# Substitutions in a minibinder against a Burkholderiales glycosyltransferase domain

The target, from a glycosyltransferase domain-containing protein of Burkholderiales: MPGDGTWLHKQASNSDLSPRRNARRHKILSQDYTDTQYSIWVDSNVALRVPAAVLVDEYLHSSDIAVFSHSSRSCTYEEAKRCMELEIDSSDLMSGQMEKYRADSFPENYGLAETTVVVRRNSARVSGFNARWWAEVCQHSVRDQLSFMYVVRSTNLAVHFIRPTKYLNSHFSITNRPAGRERISLI

The starting 68-residue minibinder: MEIEITRKIYKKGDKLTAIFILRGADLEDIQEFVNELKDEFKDAITYFFLPNGVAIVKITVDLSDVEQ

The two are predicted to dock like this:
């Protein structure tokens, strides 16, 4: 186990928040739920096939955060369009969010994360990023992938893109997903 | 979604291949997962539905596209 971290599997706590927003809070604000040196968020339908320390050693190095690179899109604006087509969240919320990003000159094709796994250094820099990311999710769509790269750019965070995607990566497996369960792995 | 997912991944030459075996009592659950893979991989996917609630999905990509 690297550093002074402890590896624990934790189910997301019950709270007054809706299940969707509760899961996003646990995912995004890792510093509120852990005092370890590193943390790894894993969506409920993904499991690790290697110790969590292996992911830190292979993916973080000098980066602040590691996430999958989205396999088919590299543009936040194209992702929002797809999400509206699929009715994943309110089209009014997502359209307003994209208007804000265009007004802030957020570029097309800036890259797109797939955030079902999030490996983080629990530093002050990452805590600041997490807080700004959470603010975007609270003000806009709960689809946290829409705000991720916007916040990366505004905070100048160092991101490593994990390859290949979870479906093709031997470090991960796809699991049967019971409704209402969330999982997090701590280091 | 209540399906059993078995996956094997292998490299051969310049290709990376994953084979999924999906089992479930409800064909809609299996179809939902297959659709998820189709959306992700588009033309890189080949799939078959078999009797008794089974689907086999093969995904093949170039290693150069996934190694950086």
């Amino acid at each position: 186990m690297p550093g002074d971290g402890t590896w624990l599997h934790k189910q997301a706590s019950n709270s007054d928040l809706s299940p969707r927003r509760n899961a996003r809070r646990h995912k995004i604000l890792s510093q509120d739920y852990t005092d370890t040196q590193y943390s790894i968020w894993v969506d409920s339908n993904v499991a690790l096939r290697v110790p969590a320390a292996v992911l830190v050693d292979e993916y973080l190095h000098s980066s602040d955060i590691a996430v999958f690179s989205h396999s088919s899109r590299s543009c936040t604006y194209e992702e929002a369009k797809r999400c509206m087509e699929l009715e994943i969240d309110s089209s009014d919320l997502m359209s307003g969010q994209m208007e804000k990003y265009r007004a802030d000159s957020f570029p097309e094709n800036y890259g797109l994360a797939e955030t079902t796994v999030v490996v983080r250094r629990n530093s002050a820099r990452v805590s600041g990023f997490n807080a700004r990311w959470w603010a975007e999710v609270c003000q806009h769509s709960v689809r946290d992938q829409l705000s991720f790269m916007y916040v990366v750019r505004s905070t100048n965070l160092a991101v490593h893109f994990i390859r290949p995607t979870k479906y093709l990566n031997s470090h991960f497996s796809i699991t049967n997903r019971p409704a209402g369960r969330e999982r997090i792995s701590l280091i | 979604m209540e399906i059993e997912i078995t996956r094997k991944i292998y490299k051969k030459g310049d290709k990376l291949t994953a084979i999924f075996i999906l089992r479930g009592a409800d064909l809609e659950d299996i179809q939902e997962f297959v659709n998820e893979l189709k959306d992700e991989f588009k033309d890189a996917i080949t799939y078959f539905f078999l009797p008794n609630g089974v689907a086999i999905v093969k995904i093949t990509v170039d290693l150069s596209d996934v190694e950086q």

The site centers on target residues Arg163 to Gly180, where a loop presenting Tyr167 and Leu168 leads into a strand carrying Ile174. The target's Arg49, Ser71 and Arg82 lie at the margins. The binder meets this surface with its sheet, first helix and tail; any residue numbered above 68 belongs to the target.

All structures and outcomes here are computed, so every statement about binding is a prediction from a modeled interface. Each design is compared with the reference, the best sequence up to that point.

## Arg7Gln/Leu16Tyr/Phe33Lys

Arg7Gln/Leu16Tyr/Phe33Lys is predicted to weaken binding. On the binder's first strand, Arg7 hydrogen-bonds to the target backbone at Lys166, Tyr167, Asn169 and Phe172, but sits near the like-charged target Arg49. Glutamine removes that charge and bonds to the backbone of Tyr167 and Ile174. Tyr16 retains leucine's contacts with Pro164 and Leu168, while Lys33, in the first helix, gives up phenylalanine's packing against Tyr167 and only grazes Ile174. That lost packing is a plausible cost, though the substitutions cannot be separated.

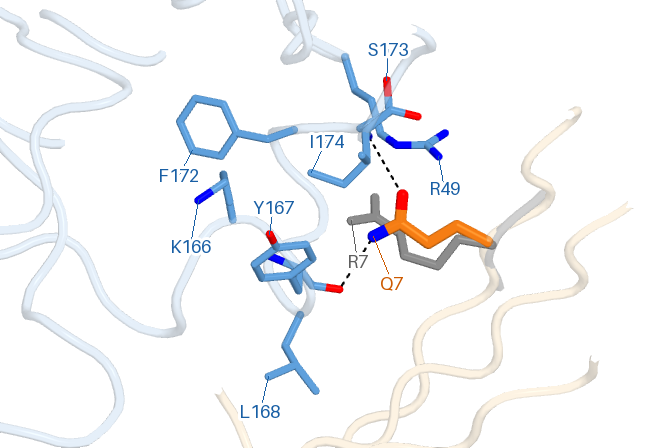
Arg7Gln near target Arg49, Tyr167 and Ile174, with the old side chain gray, the new one orange and target residues blue. Dashes in these pictures mark polar contacts in a single prediction; some don't hold up in repeat predictions, and the text doesn't count them.

## Phe33Val

At first look, Phe33Val seems to hurt predicted binding. Valine reaches neither Tyr167 nor Ile174 and merely brushes Arg177. A new salt bridge from binder Glu36 to Arg177 does not compensate. Since lysine also lost this packing, I infer that the position benefits from a large hydrophobic side chain.

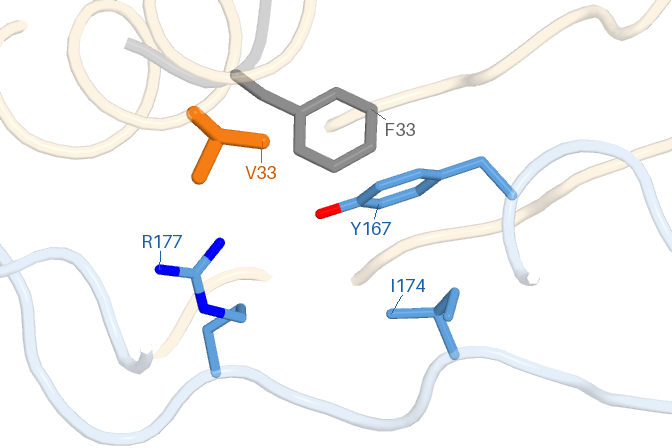
Phe33Val with target Tyr167, Ile174 and Arg177.

## Glu2Asn

Glu2Asn leaves an about equally good binder in the model. Both side chains make only glancing contact with Asn176 from the start of the first strand, so little apparently changes. The starting sequence remains the reference.

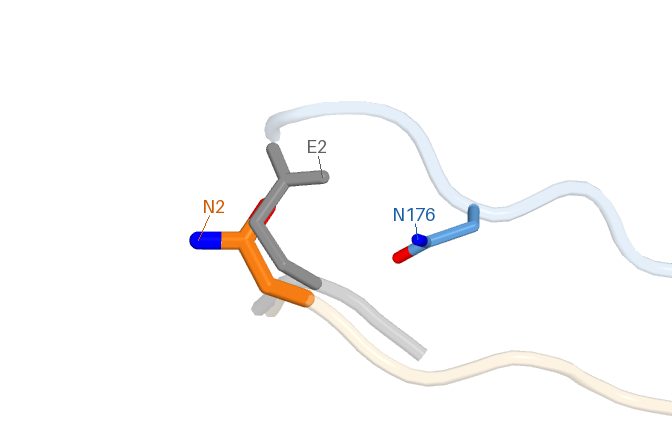
Glu2Asn beside target Asn176.

## Glu2His/Val61Trp

Glu2His/Val61Trp is likely a wash in the prediction. His2 again just skims Asn176. On the fourth strand, Trp61 keeps valine's contact with Leu168 and extends to Ser71, and binder Asp39 and Glu40 gain hydrogen bonds along target Ser71 to Arg73. Binder Leu16, however, loses Leu168. The gains and losses may cancel, and neither substitution is kept.

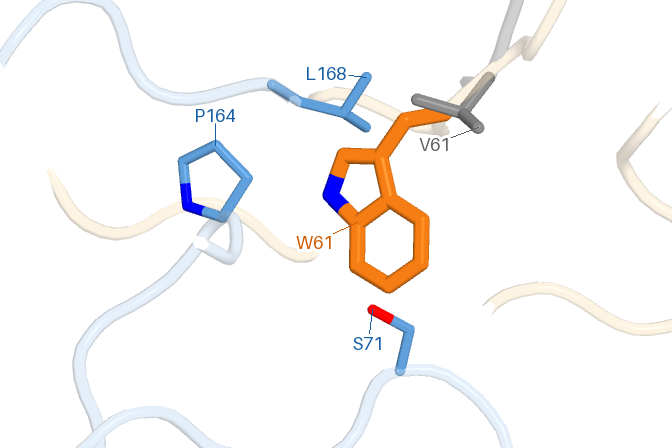
Val61Trp with target Ser71, Pro164 and Leu168.

## Ile9Ser/Phe20Val/Lys42Ile

The computed call for Ile9Ser/Phe20Val/Lys42Ile is a large loss. No reliable complex emerges, so only the old contacts can guide us. Binder Ile9 rests against Leu168 and Asn169, and Phe20 against Tyr167, whereas Lys42 hardly reaches Ser72. Shrinking both sheet residues probably strips hydrophobic cover from the target loop.

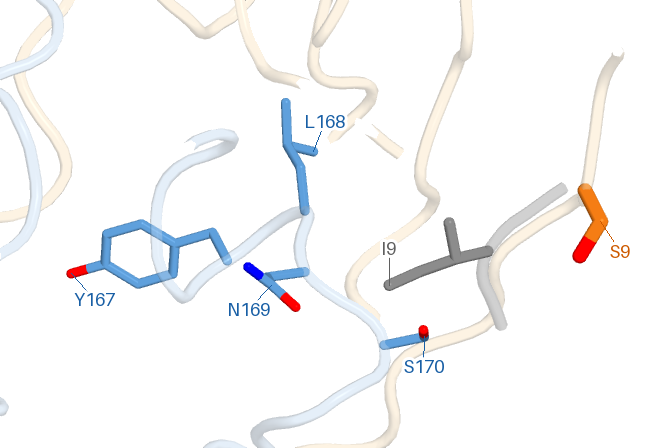
Ile9Ser laid onto the reference pose, beside target Leu168 and Asn169.

## Met1Phe/Arg7His/Glu40Tyr

Met1Phe/Arg7His/Glu40Tyr leaves predicted binding essentially unchanged. Phe1 loses methionine's faint contacts with Asn176 and Arg177. His7 lies against Tyr167 and Ile174 and hydrogen-bonds to their backbone. In the first helix, Tyr40 keeps glutamate's packing on Ser71 and Tyr167 but trades a hydrogen bond to Ser71 for one to Thr165. These effects could be small or offsetting, and the reference stands.

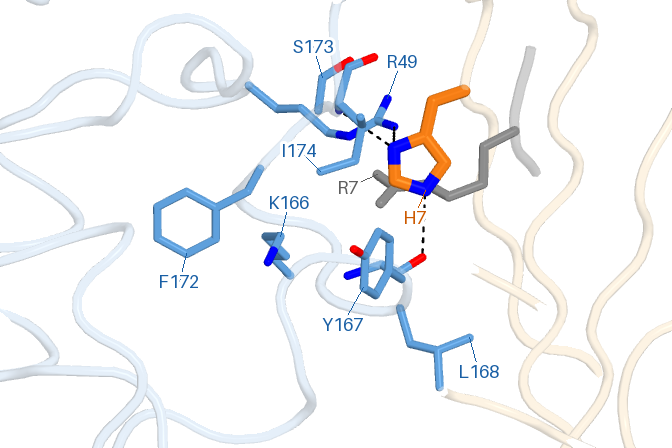
Arg7His among target Arg49, Tyr167 and Ile174.

## Ala18Phe/Ile59Val/Asp65Glu

Ala18Phe/Ile59Val/Asp65Glu appears to hurt predicted binding badly, and the model cannot place the binder with confidence. Ala18, on the second strand, lies just at the edge of contact with Tyr167 and Leu168, so phenylalanine may crowd them. Val59 shortens a fourth-strand side chain that touches Leu168. Binder Asp65 has only a marginal contact with Arg163, making it a less obvious suspect.

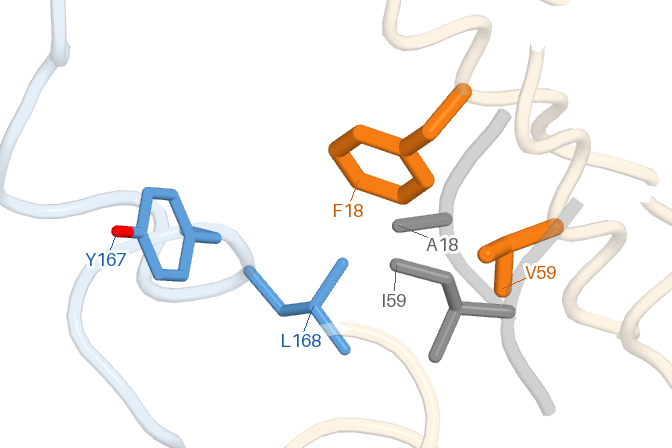
Ala18Phe/Ile59Val with target Tyr167 and Leu168.

## Arg7His

Arg7His alone makes a stronger predicted binder and becomes the reference. Histidine replaces arginine's network with hydrogen bonds to the backbone of Tyr167 and Ile174, packs against both and Ser173, and bonds through its own backbone to target Arg49. Elsewhere, binder Ile5, Phe20 and Asp29 gain contacts, while Glu36 loses Tyr167.

A mostly neutral ring probably eases repulsion from Arg49 while adding packing that glutamine did not show. The result also suggests that Met1Phe, Glu40Tyr or the pair masked this benefit earlier.

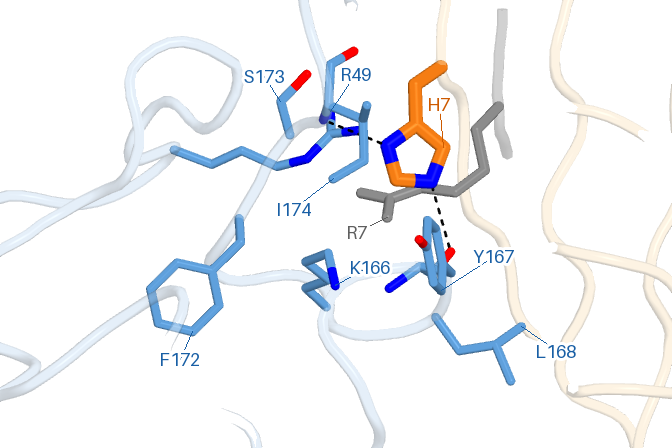
Arg7His with target Arg49, Tyr167, Ser173 and Ile174.

## His7Glu/Leu37Val

His7Glu/Leu37Val is likely a major setback, with no dependable pose predicted. Glutamate might seem a good partner for target Arg49, but it lacks the ring and ordinarily cannot donate hydrogen bonds to backbone carbonyls. Val37 also shortens a helix residue that leans on Tyr167. Either could be responsible.

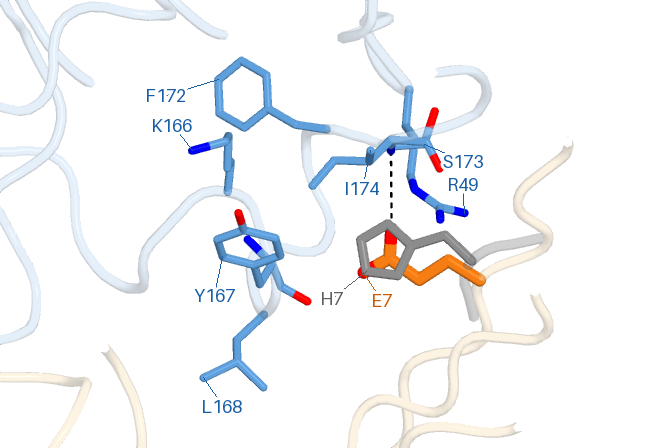
His7Glu near target Arg49, Tyr167 and Ile174.

## Leu37Trp/Phe41Leu

For Leu37Trp/Phe41Leu, the computed verdict is a heavy loss, and the binding mode becomes uncertain. Binder Leu37 contacts Tyr167, and Phe41, in the loop after the helix, spans Thr165, Tyr167 and Leu168. Enlarging one and shrinking the other may spoil a closely fitted hydrophobic surface.

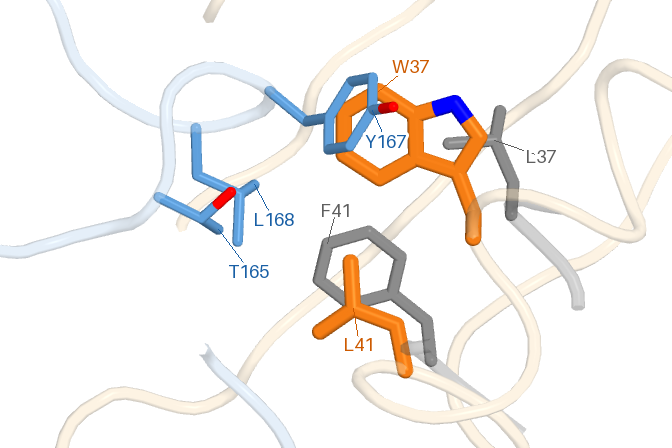
Leu37Trp/Phe41Leu laid onto the reference pose, with target Thr165, Tyr167 and Leu168.

## Glu36Ile/Leu37His/Gln68Glu

Glu36Ile/Leu37His/Gln68Glu sharply weakens predicted binding and yields no trustworthy complex. Ile36 cannot form glutamate's salt bridge to Arg177, His37 brings polarity to the Tyr167 contact, and Glu68 alters a terminal residue resting on Arg163. Every design changing Leu37 has fared poorly, but always with other substitutions present.

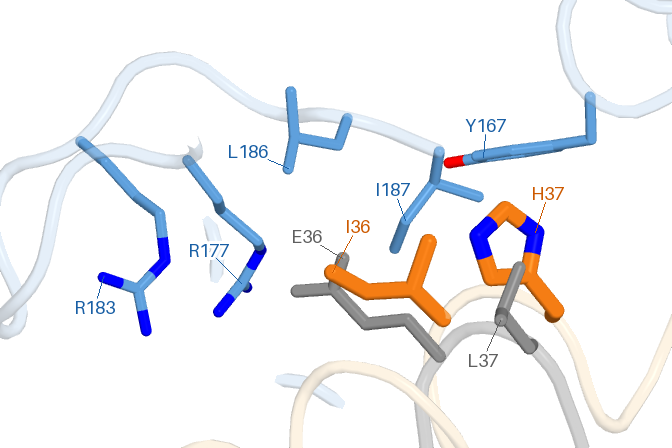
Glu36Ile/Leu37His laid onto the reference pose, near target Tyr167 and Arg177.

## Met1Gly/Glu40Asn/Glu67Met

Met1Gly/Glu40Asn/Glu67Met looks helpful to predicted binding, and all three pass into the reference. Position 1 remains peripheral. Asn40 keeps glutamate's hydrogen bond to Ser71 but lets go of Thr165 and Tyr167, while binder Glu36 regains Tyr167. In the short second helix, Glu67 had no persistent partner; methionine now lies against Arg163 and Pro164, although Gln68 loses Arg163. The new nonpolar contact is an attractive explanation, but it is not tested alone.

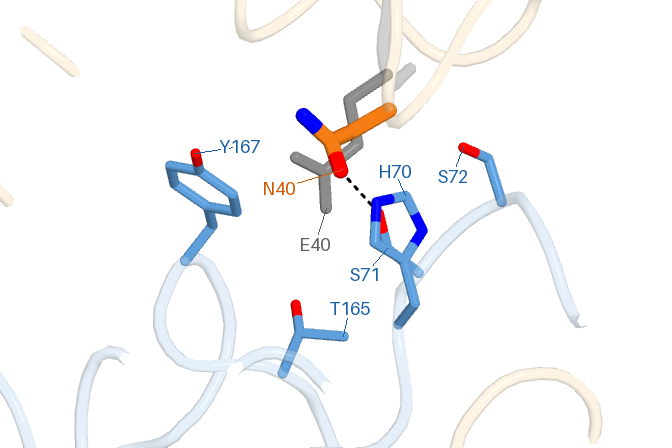
Glu40Asn with target Ser71, Thr165 and Tyr167.

## Glu36Lys

Glu36Lys leaves a much weaker predicted binder, with no convincing pose. The reference glutamate packs against Tyr167, hydrogen-bonds to it and forms a salt bridge with Arg177. Lysine presumably turns that attraction into repulsion. This single substitution argues for an acid here, consistent with the poor result of the Ile36 design.

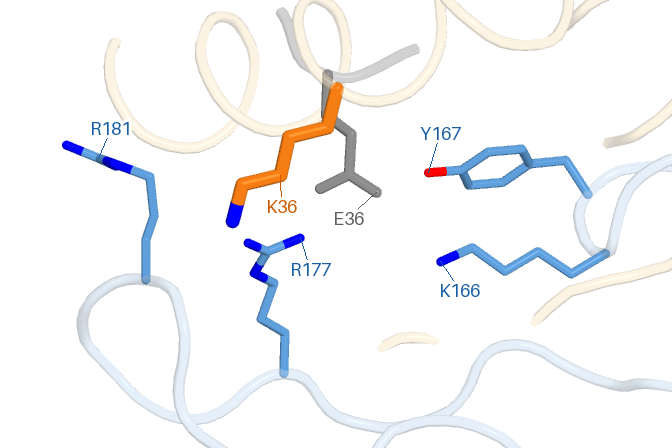
Glu36Lys laid onto the reference pose, near target Tyr167 and Arg177.

## His7Lys/Leu16Lys/Asn40Gly

His7Lys/Leu16Lys/Asn40Gly is likely a severe setback, as the model finds no secure placement. Lys7 returns positive charge near target Arg49, and Lys16 puts a charge where leucine covers Pro164 and Leu168. Gly40 removes the side chain bonded to Ser71 and may loosen the helix. Any of these could contribute.

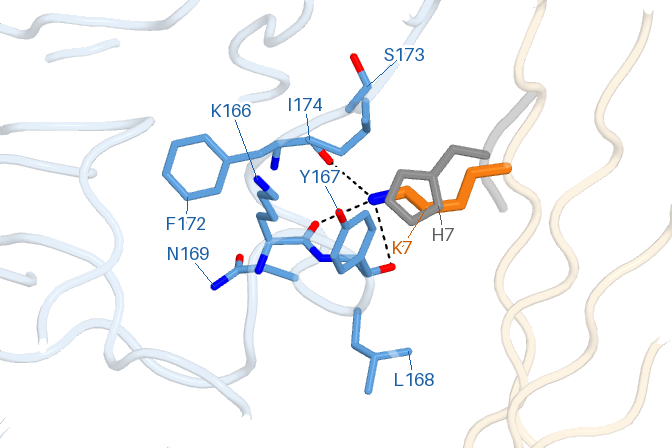
His7Lys with target Tyr167, Ser173 and Ile174.

## Glu2Leu/Glu4Val

The predicted result for Glu2Leu/Glu4Val is a gain, and it becomes the reference. Leu2 packs against Asn176, where glutamate had contacted Pro178 and Ala179. Val4, like its predecessor, scarcely touches the target. The telling change is in the main chain: binder Gly1 now pairs with Ala179 and Ile5 with Thr175, although Phe20 and Phe33 lose Ile174. Valine favors strands, so the pair may help this edge line up with the target's strand. Neither substitution can take sole credit.

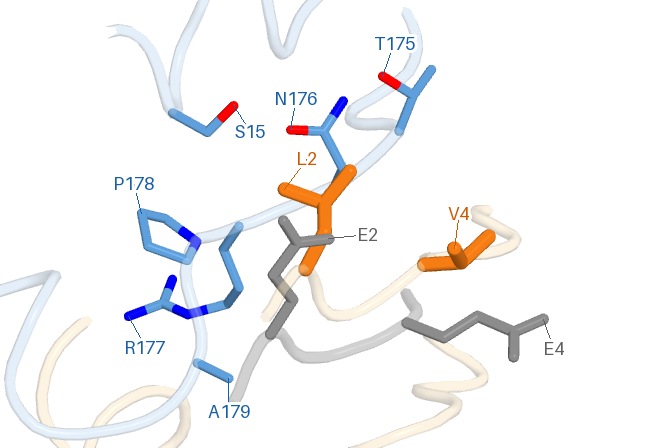
Glu2Leu/Glu4Val along target Thr175 to Ala179.

## Ile3Val/Ile9Pro/Val34Ile

Ile3Val/Ile9Pro/Val34Ile weakens binding in the model and is not kept. Binder Ile3 pairs with the backbone of Arg177 and packs along Arg177 to Ala179; valine only brushes Asn176. Leu2 takes over the Arg177 bond and Gly1 loses Ala179, suggesting a slipped strand register. Pro9 retains Leu168 and Asn169 and adds Ser170, though proline may distort the strand. Position 34 has no consistent target contact either way.

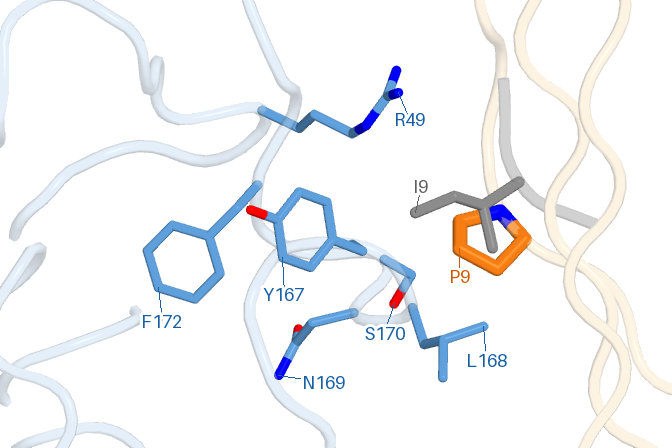
Ile9Pro with target Leu168, Asn169 and Ser170.

## What the target wants from a binder

The best design overall carries Met1Gly/Glu2Leu/Glu4Val/Arg7His/Glu40Asn/Glu67Met. It is predicted to bind far better than the starting sequence, with a confidently modeled interface.

Its sequence: GLIVITHKIYKKGDKLTAIFILRGADLEDIQEFVNELKDNFKDAITYFFLPNGVAIVKITVDLSDVMQ

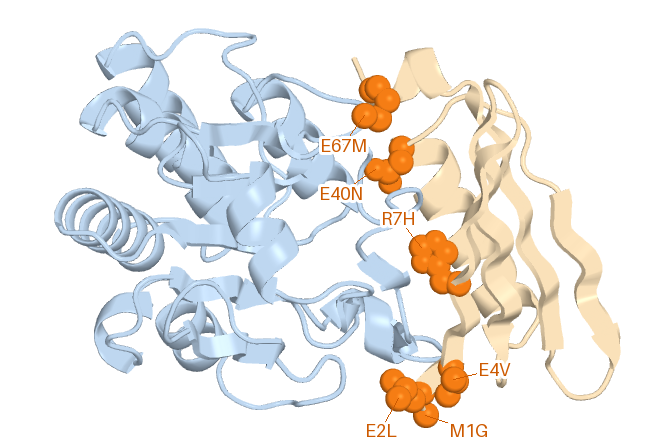
The final complex, with the target pale blue, the binder pale orange and side chains that differ from the start as orange spheres.

The predictions favor a close hydrophobic fit around target Tyr167 and Leu168, supplied by binder Ile9, Leu16, Phe20, Leu37, Phe41 and Val61. Position 33 does better with phenylalanine than valine, although its ring ends up against Arg177. The first strand should pair with target Thr175 to Ala179, with Ile3 and Ile5 packing alongside and nonpolar residues at positions 2 and 4. Position 7 favors histidine, which combines hydrogen bonding and packing with little charge.

The basic rim suits acids on the binder's first helix: Glu36 for Arg177 above all, with Glu32 meeting Arg183 and Asp39 meeting Arg73 and Arg82. Asn40 at Ser71 and Met67 over Arg163 and Pro164 are favored as part of a group.

The clearest predicted penalties come from lysine at position 36 and valine at 33. Combined substitutions also caution against charge at 7 or 16, bulk at 18, disturbing the first strand's register, and resizing Phe20, Leu37 or Phe41.